Minibinder design against Microbulbifer DarP

The target was the dual-action ribosomal maturation protein DarP from Microbulbifer.

Target sequence: MHNPDDFEEFEDDLPKSKTQVKEEMHQLQALGKQLTELNAAKLAEVPMDAVLSEAIATMHRIKSREARRRQLQYIGKLMRKADVEAIEAVLEKHKEQDHLHLRFDRMAEEWRERLLTQGKEAQSAFFDAYPGADHQQVRTLIREANKEIANKKAPTNQRKLFRYLRDFFMQDS

Starting binder sequence: HSASSSSQRRMLARLRAEVRRLQQAAKEPKGNGEDSREIAFELVELLIQLRSFARKSGDPEIRDELIALIDIARRIRAAQ

A model of the two together, with the target as the first chain:
């Protein structure tokens, strides 16, 4: 009697199909390509041995399409021995941080627009929701930004209001 | 200036209910990462409000309850 559920519990011990091997290699090459696209600060957070790290760095010095393709294949090979789960965890952390920054930008822009256009009602709503914000600084920025709008001046205080709101939402995150 | 005690307790009750709702939502089995990511975003917004109220509450019992809710929300977010 054969129970397929029993064999699935030990799938890692079974020989992989040709299709599974090919798909895993494509996934590793894609992951390796992502590493070559990181800026230096984000790349420094990725757990890599020296061989993989040098292979990633070499990719930035290669200009030829054919040489870059071969280097990506080599990086993909190195990824087979890398701690892929730890690498993927760092990349997911970066994606979450990027999504949070976009969220804070959107929140700050939406509140800036409301505070500049909806007067005391918007101010009351903002301070009711966020009583920890600096009331004096926010009211000053709104007043000065509205002067800029009325006088058709450069949006210096409008940008300062956006930055204040963004930084306020970003604190402790 | 502080808000009335009745007003602060109504806000506390609302924030507590939101933390409980998100706590329950985080326990449900989900098929994709978009649901988990949306819960994480809602927790971020909730944490901003909780922290803002905790810094400004003059009532130490309310502040202590807000701090406890902050701790719960942080743990839920970390698990996402």
């Amino acid at each position: 009697m054969h129970n397929p559920d029993d064999f699935e519990e030990f799938e890692d011990d079974l020989p992989k199909s040709k299709t599974q091997v090919k798909e895993e290699m494509h996934q590793l090459q894609a992951l390796g390509k992502q590493l070559t696209e990181l800026n230096a600060a984000k790349l420094a957070e990725v757990p890599m041995d020296a061989v993989l790290s040098e292979a990633i760095a070499t990719m930035h010095r290669i200009k030829s399409r054919e040489a870059r393709r071969r280097q990506l294949q080599y990086i993909g090979k190195l990824m087979r021995k890398a701690d892929v789960e730890a690498i993927e965890a760092v990349l997911e952390k970066h994606k979450e941080q990027d999504h949070l920054h976009l969220r804070f930008d959107r929140m700050a822009e939406e509140w800036r627009e409301r505070l500049l256009t909806q007067g005391k009602e918007a101010q009351s709503a903002f301070f009711d929701a966020y009583p920890g914000a600096d009331h004096q600084q926010v009211r000053t920025l709104i007043r000065e930004a509205n002067k800029e709008i009325a006088n058709k001046k450069a949006p210096t205080n409008q940008r300062k209001l956006f930055r204040y709101l963004r930084d306020f939402f970003m604190q402790d995150s | 200036h502080s808000a009335s005690s009745s007003s602060q307790r109504r806000m506390l009750a609302r924030l507590r209910a939101e933390v409980r709702r998100l706590q329950q939502a985080a326990k449900e089995p989900k098929g994709n990462g978009e649901d988990s990511r949306e819960i994480a975003f809602e927790l971020v917004e909730l944490l901003i409000q909780l922290r803002s109220f905790a810094r400004k509450s003059g009532d130490p019992e309310i502040r202590d309850e807000l701090i406890a809710l902050i701790d719960i929300a942080r743990r839920i977010r970390a698990a996402q």

All structures and binding outcomes described here were computed, and none was measured.

1. The first variant carried R51I, in helix 2 of the binder. Arg51 had rested against the target's Asp172 and hydrogen-bonded to its backbone. The replacement was predicted to impair binding, so the starting design remained the parent, the best design so far. The variant could not be placed reliably on the target. A branched hydrocarbon side chain may be a poor neighbour for an acidic loop residue.

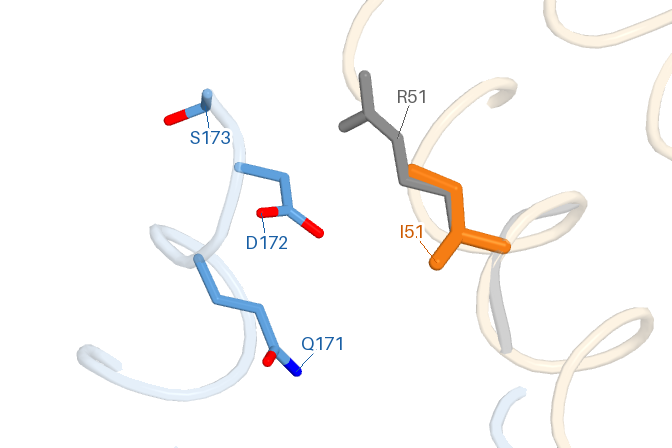
R51I laid onto the parent's pose near target Gln171, Asp172 and Ser173, with the old side chain gray, the new one orange and target residues blue. Here and below, any dashes link polar atoms that lie close in one sampled model; the text goes by what most predictions agree on, which may be fewer bonds.

2. F41Y added a hydroxyl to the binder's Phe41, a helix 2 residue that lay against the target's His99. Predicted binding was about the same, and the parent was kept. The variant's position on the target was uncertain, leaving no contacts to explain the result.

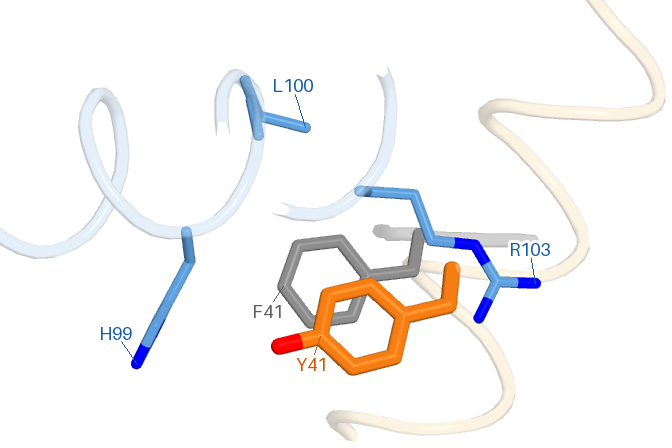
F41Y beside target His99, Leu100 and Arg103.

3. R37M, R51K and S52F were made together in helix 2. Arg37 had touched target His99, Arg51 had engaged target Asp172, and Ser52 had sat against target Tyr130 while hydrogen-bonding to the backbone of Gly132. The combination was expected to hurt and was dropped. No dependable binding arrangement emerged. Phenylalanine is much larger than serine and lacks its hydroxyl, which made S52F a plausible cause, but this variant did not separate the replacements.

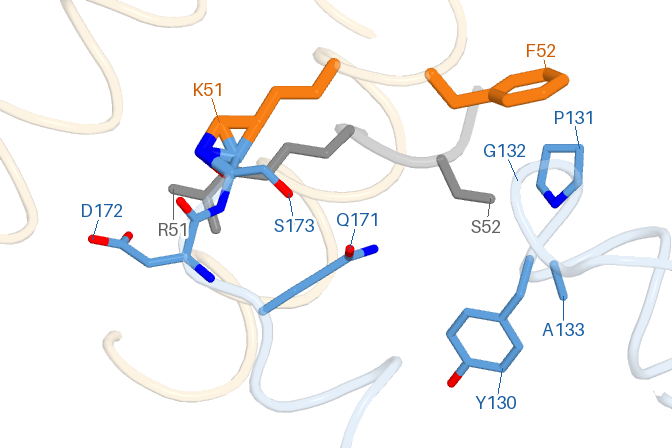
S52F and R51K with target Tyr130 to Ala133 and Gln171 to Ser173.

4. Q49F put an aromatic ring in place of the binder's Gln49, which leaned on the target's Tyr130 from helix 2. This was predicted to destabilize the complex, and Gln49 stayed. The model was too uncertain to give new contacts. Possibly the loop around Tyr130 accommodated a flexible polar chain more easily than a rigid ring.

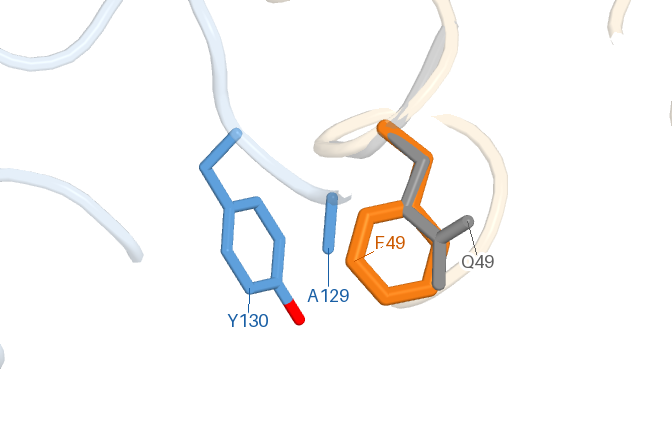
Q49F superimposed on the parent's pose, with target Ala129 and Tyr130.

5. S52E replaced only the binder's Ser52, which contacted target Tyr130 and the backbone of Gly132. The prediction was for impaired binding, and the parent was unchanged. The glutamate could not be located with confidence. A long, charged side chain probably fitted poorly where serine had come close to the target's backbone.

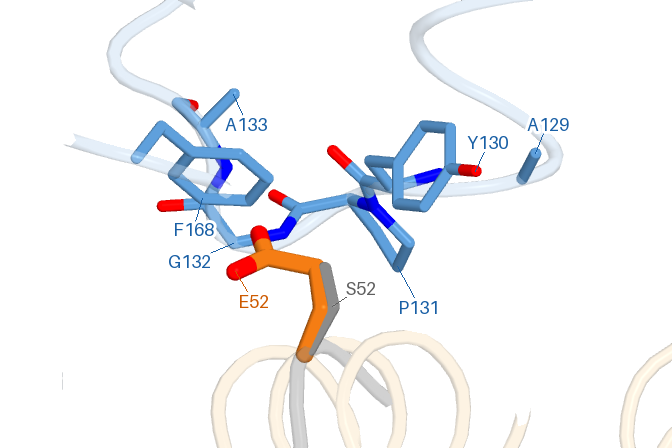
S52E laid onto the parent's pose, with target Ala129 to Ala133 and Phe168.

6. R51H exchanged the binder arginine that hydrogen-bonded to the backbone of target Asp172 for histidine. It was expected neither to help nor to hurt, and was not carried forward. His51 still lay against Asp172, without the hydrogen bond, and the binder's Ile48 now reached Asp172 too. That bond therefore seemed dispensable, at least when a polar side chain occupied the position.

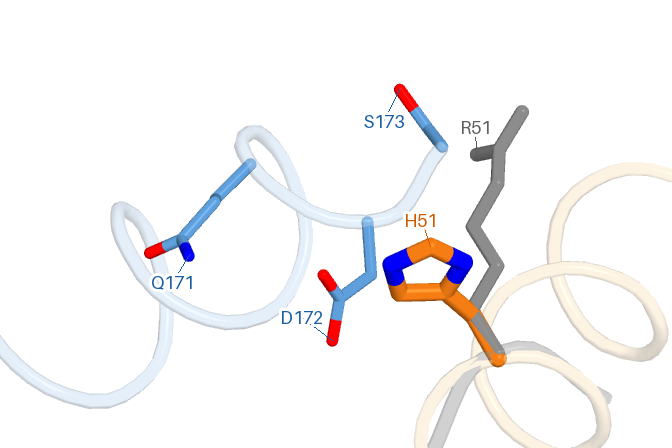
R51H near target Gln171, Asp172 and Ser173.

7. F41S removed the ring with which the binder's Phe41 met target His99. A less stable complex was predicted, so the parent kept phenylalanine. The variant had no well-defined position on the target. Serine was probably too small and polar to cover this part of the target's helix.

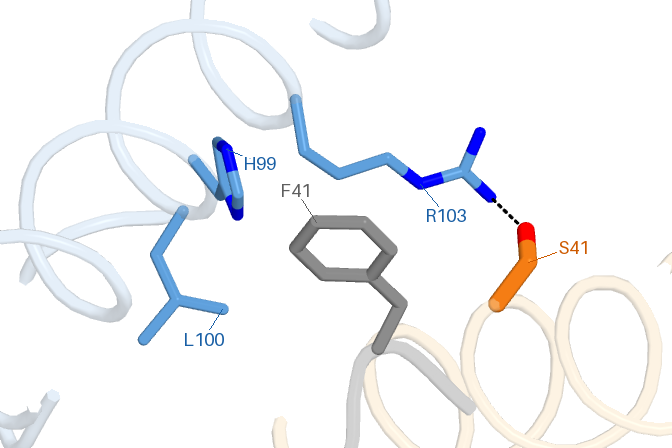
F41S with target His99, Leu100 and Arg103.

8. A3L enlarged Ala3, which lay in a loop near the binder's N terminus and had no consistent contact with the target. The replacement was predicted to improve binding, and this variant became the parent. Leu3 and the binder's Met11 both settled against target Pro131, and binder Gln49 gained a contact with target Ala129, while binder Lys56 lost its contact with target Gly132. Added nonpolar cover over the proline ring was a likely reason for the gain.

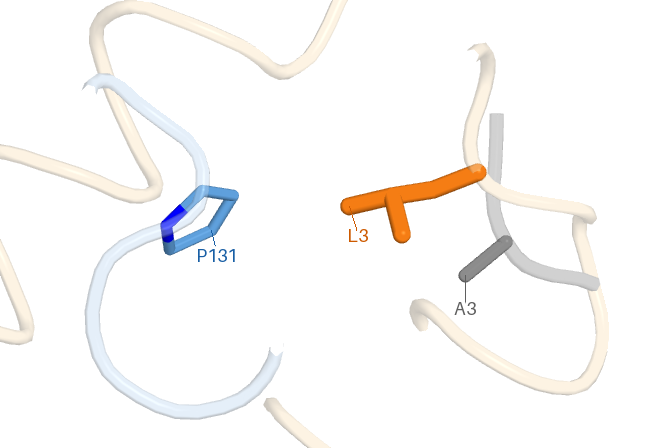
A3L beside target Pro131.

9. F53L replaced Phe53 in helix 2 of the binder, which in the new parent touched only target Pro131. It was expected to help and was carried forward. Leu53 met the same proline, so the contacts alone did not explain the difference. A smaller aliphatic side chain may simply have fitted there more comfortably.

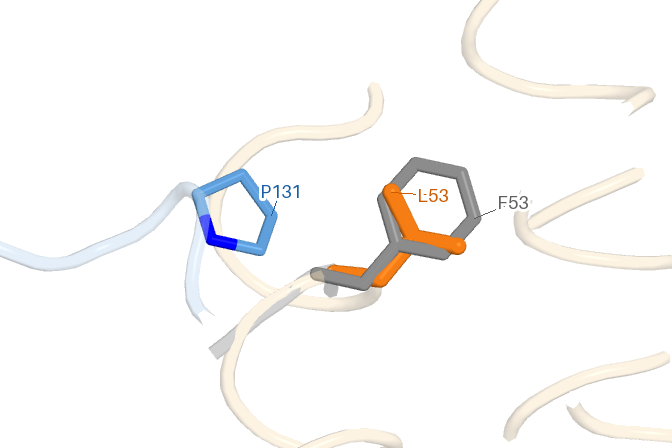
F53L beside target Pro131.

10. L3V, F41L and L53V each made a hydrophobic binder residue smaller. Leu3 and Leu53 had lain against target Pro131, and Phe41 by now contacted target His99, Leu100 and Arg103. Together they left predicted binding essentially unchanged, and the parent was retained. Leu41 and Val53 kept their predecessors' partners, but Val3 no longer held on to the target. Binder Arg37 gained a hydrogen bond to target His99, while binder Arg51 lost its packing against target Asp172. Gains and losses may have cancelled.

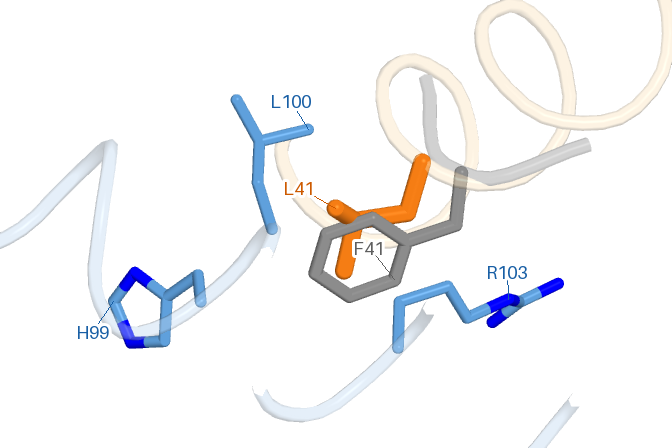
F41L with target His99, Leu100 and Arg103.

11. R55S shortened Arg55, a helix 2 residue of the binder that formed a salt bridge with target Asp172. The change was predicted to stabilize the complex, and the variant became the parent. Ser55 only grazed target Gly132, so new contacts did not account for the gain. Exposed salt bridges often contribute little, and removing a positive charge near the binder's own Arg51 and Lys56 may have eased repulsion.

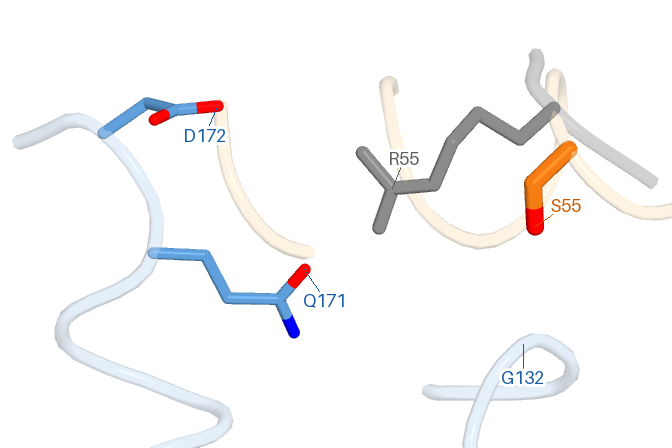
R55S with target Gly132, Gln171 and Asp172.

12. L3E, F41L and E42D came together. In the parent, Leu3 touched target Pro131, Phe41 touched target Leu100 and Arg103, and Glu42, next along helix 2, had no lasting target contact. Binding was predicted to improve, and all three replacements were carried forward. Asp42 formed a salt bridge with target Arg103, while Leu41 fitted against target His99, Leu100 and Arg103 and made a backbone hydrogen bond to that arginine. Binder Arg37 regained contact with target His99. Glu3 had no steady partner, and the binder's Arg10 and Arg14 lost a salt bridge and a hydrogen bond, respectively, to target Asp128. Closer engagement of Arg103 plausibly outweighed these losses, although no single replacement could be credited.

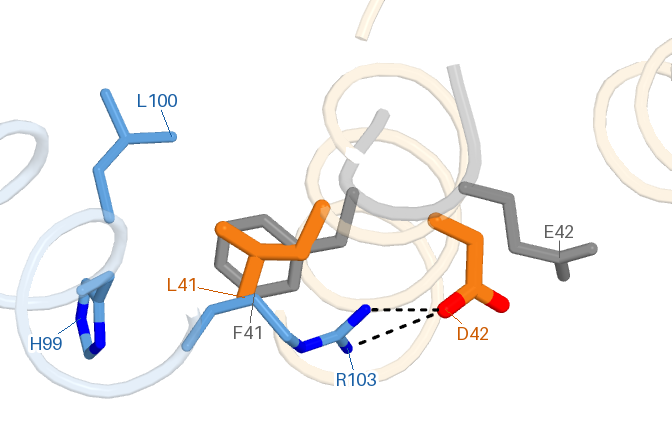
F41L and E42D with target His99, Leu100 and Arg103.

13. L41Y placed tyrosine where the binder's Leu41 had contacted target His99, Leu100 and Arg103 and made the backbone hydrogen bond to Arg103. It was predicted to destabilize the complex severely, and leucine stayed. No reliable bound structure was obtained. Tyrosine had made little difference in place of phenylalanine in variant 2, so its cost seemed to depend on context. The arrangement around Leu41 and Asp42 may have left little room for a ring.

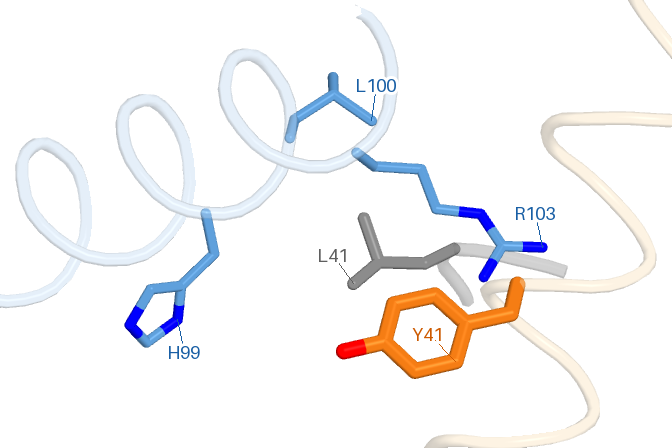
L41Y beside target His99, Leu100 and Arg103.

14. R51K kept the positive charge of the binder's Arg51, which still lay against target Asp172 and hydrogen-bonded to its backbone. No clear effect on binding was predicted, and the parent kept arginine. Lys51 made only marginal contact with Asp172. As with histidine, a polar substitute appeared to be tolerated without the hydrogen bond. This also suggested that R51K was not the main problem in variant 3, though the parent had since changed.

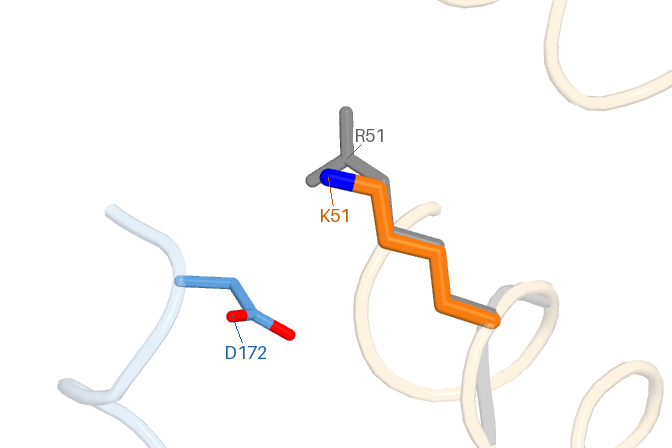
R51K near target Asp172.

15. E38Q, L41W and K56Y were combined in the binder's helix 2. Glu38 had formed a salt bridge with target Arg103, Leu41 had sat against target His99, Leu100 and Arg103, and Lys56 had lain along target Pro131 and Gly132. The set was expected to hurt greatly and was discarded. The binder shifted on the target: Gln38 had no steady partner, Trp41 met Arg103 and Met107, and Tyr56 touched only Pro131. Binder Ile48 also reached Met107, but binder Arg37, Asp42 and Val44 lost their links to target His99, Arg103 and Phe104, respectively. Extra bulk at position 41 and the loss of salt bridges to Arg103 were both plausible causes, and their shares could not be separated.

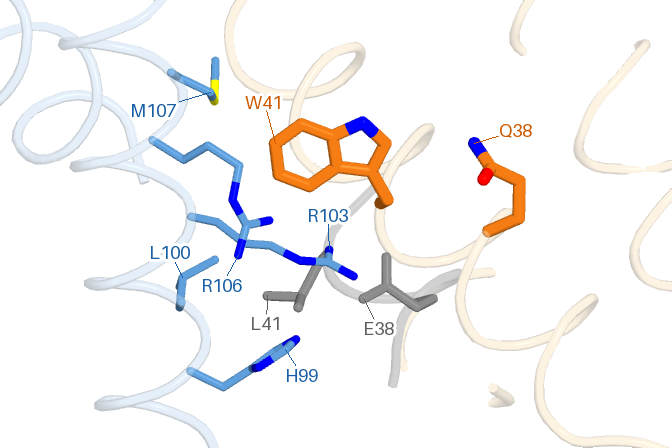
L41W and E38Q with target His99, Leu100, Arg103, Arg106 and Met107.

The best design overall was variant 12, which was predicted to bind far better than the starting design and had a confidently modelled interface. It differed from the start by A3E, F41L, E42D, F53L and R55S.

Final binder sequence: HSESSSSQRRMLARLRAEVRRLQQAAKEPKGNGEDSREIALDLVELLIQLRSLASKSGDPEIRDELIALIDIARRIRAAQ

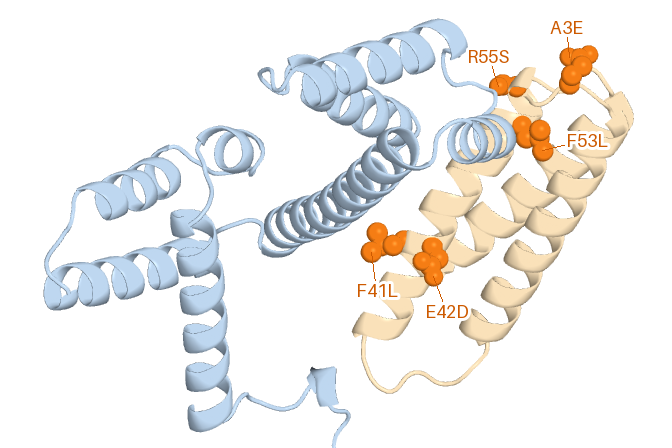
The whole final complex, with the target pale blue, the binder pale orange and the side chains that differ from the start as orange spheres.

Against this target, the predictions favored an interface carried mainly by the binder's helix 2. Acidic side chains at binder positions 38, 42 and 45 formed salt bridges with target Arg103, and binder Arg37 lay against target His99. Among them, position 41 was best served by a medium-sized aliphatic residue, leucine. Binder Val44 and Ile48 supplied the hydrophobic centre, between them covering target Leu100, Phe104, Tyr130 and Phe169. Positions 44, 45 and 48 were never varied, so their roles rested on modelled contacts alone.

Along target Asp128 to Gly132, the predictions favored glutamine at binder position 49, a small hydrogen-bonding serine at 52 and leucine over phenylalanine at 53, with further cover from Lys56 and from Met11 in helix 1. Beside target Asp172, position 51 suited a polar or basic residue, with arginine, histidine and lysine about equal. At position 55, serine was preferred to a salt-bridging arginine.

The predictions disfavored isoleucine at binder position 51, phenylalanine at 49, glutamate at 52 and serine at 41, and strongly disfavored tyrosine at 41 once Leu41 and Asp42 were in place. Tryptophan at 41, phenylalanine at 52 and loss of the charge at 38 also looked worth avoiding, though each was tried only alongside other replacements.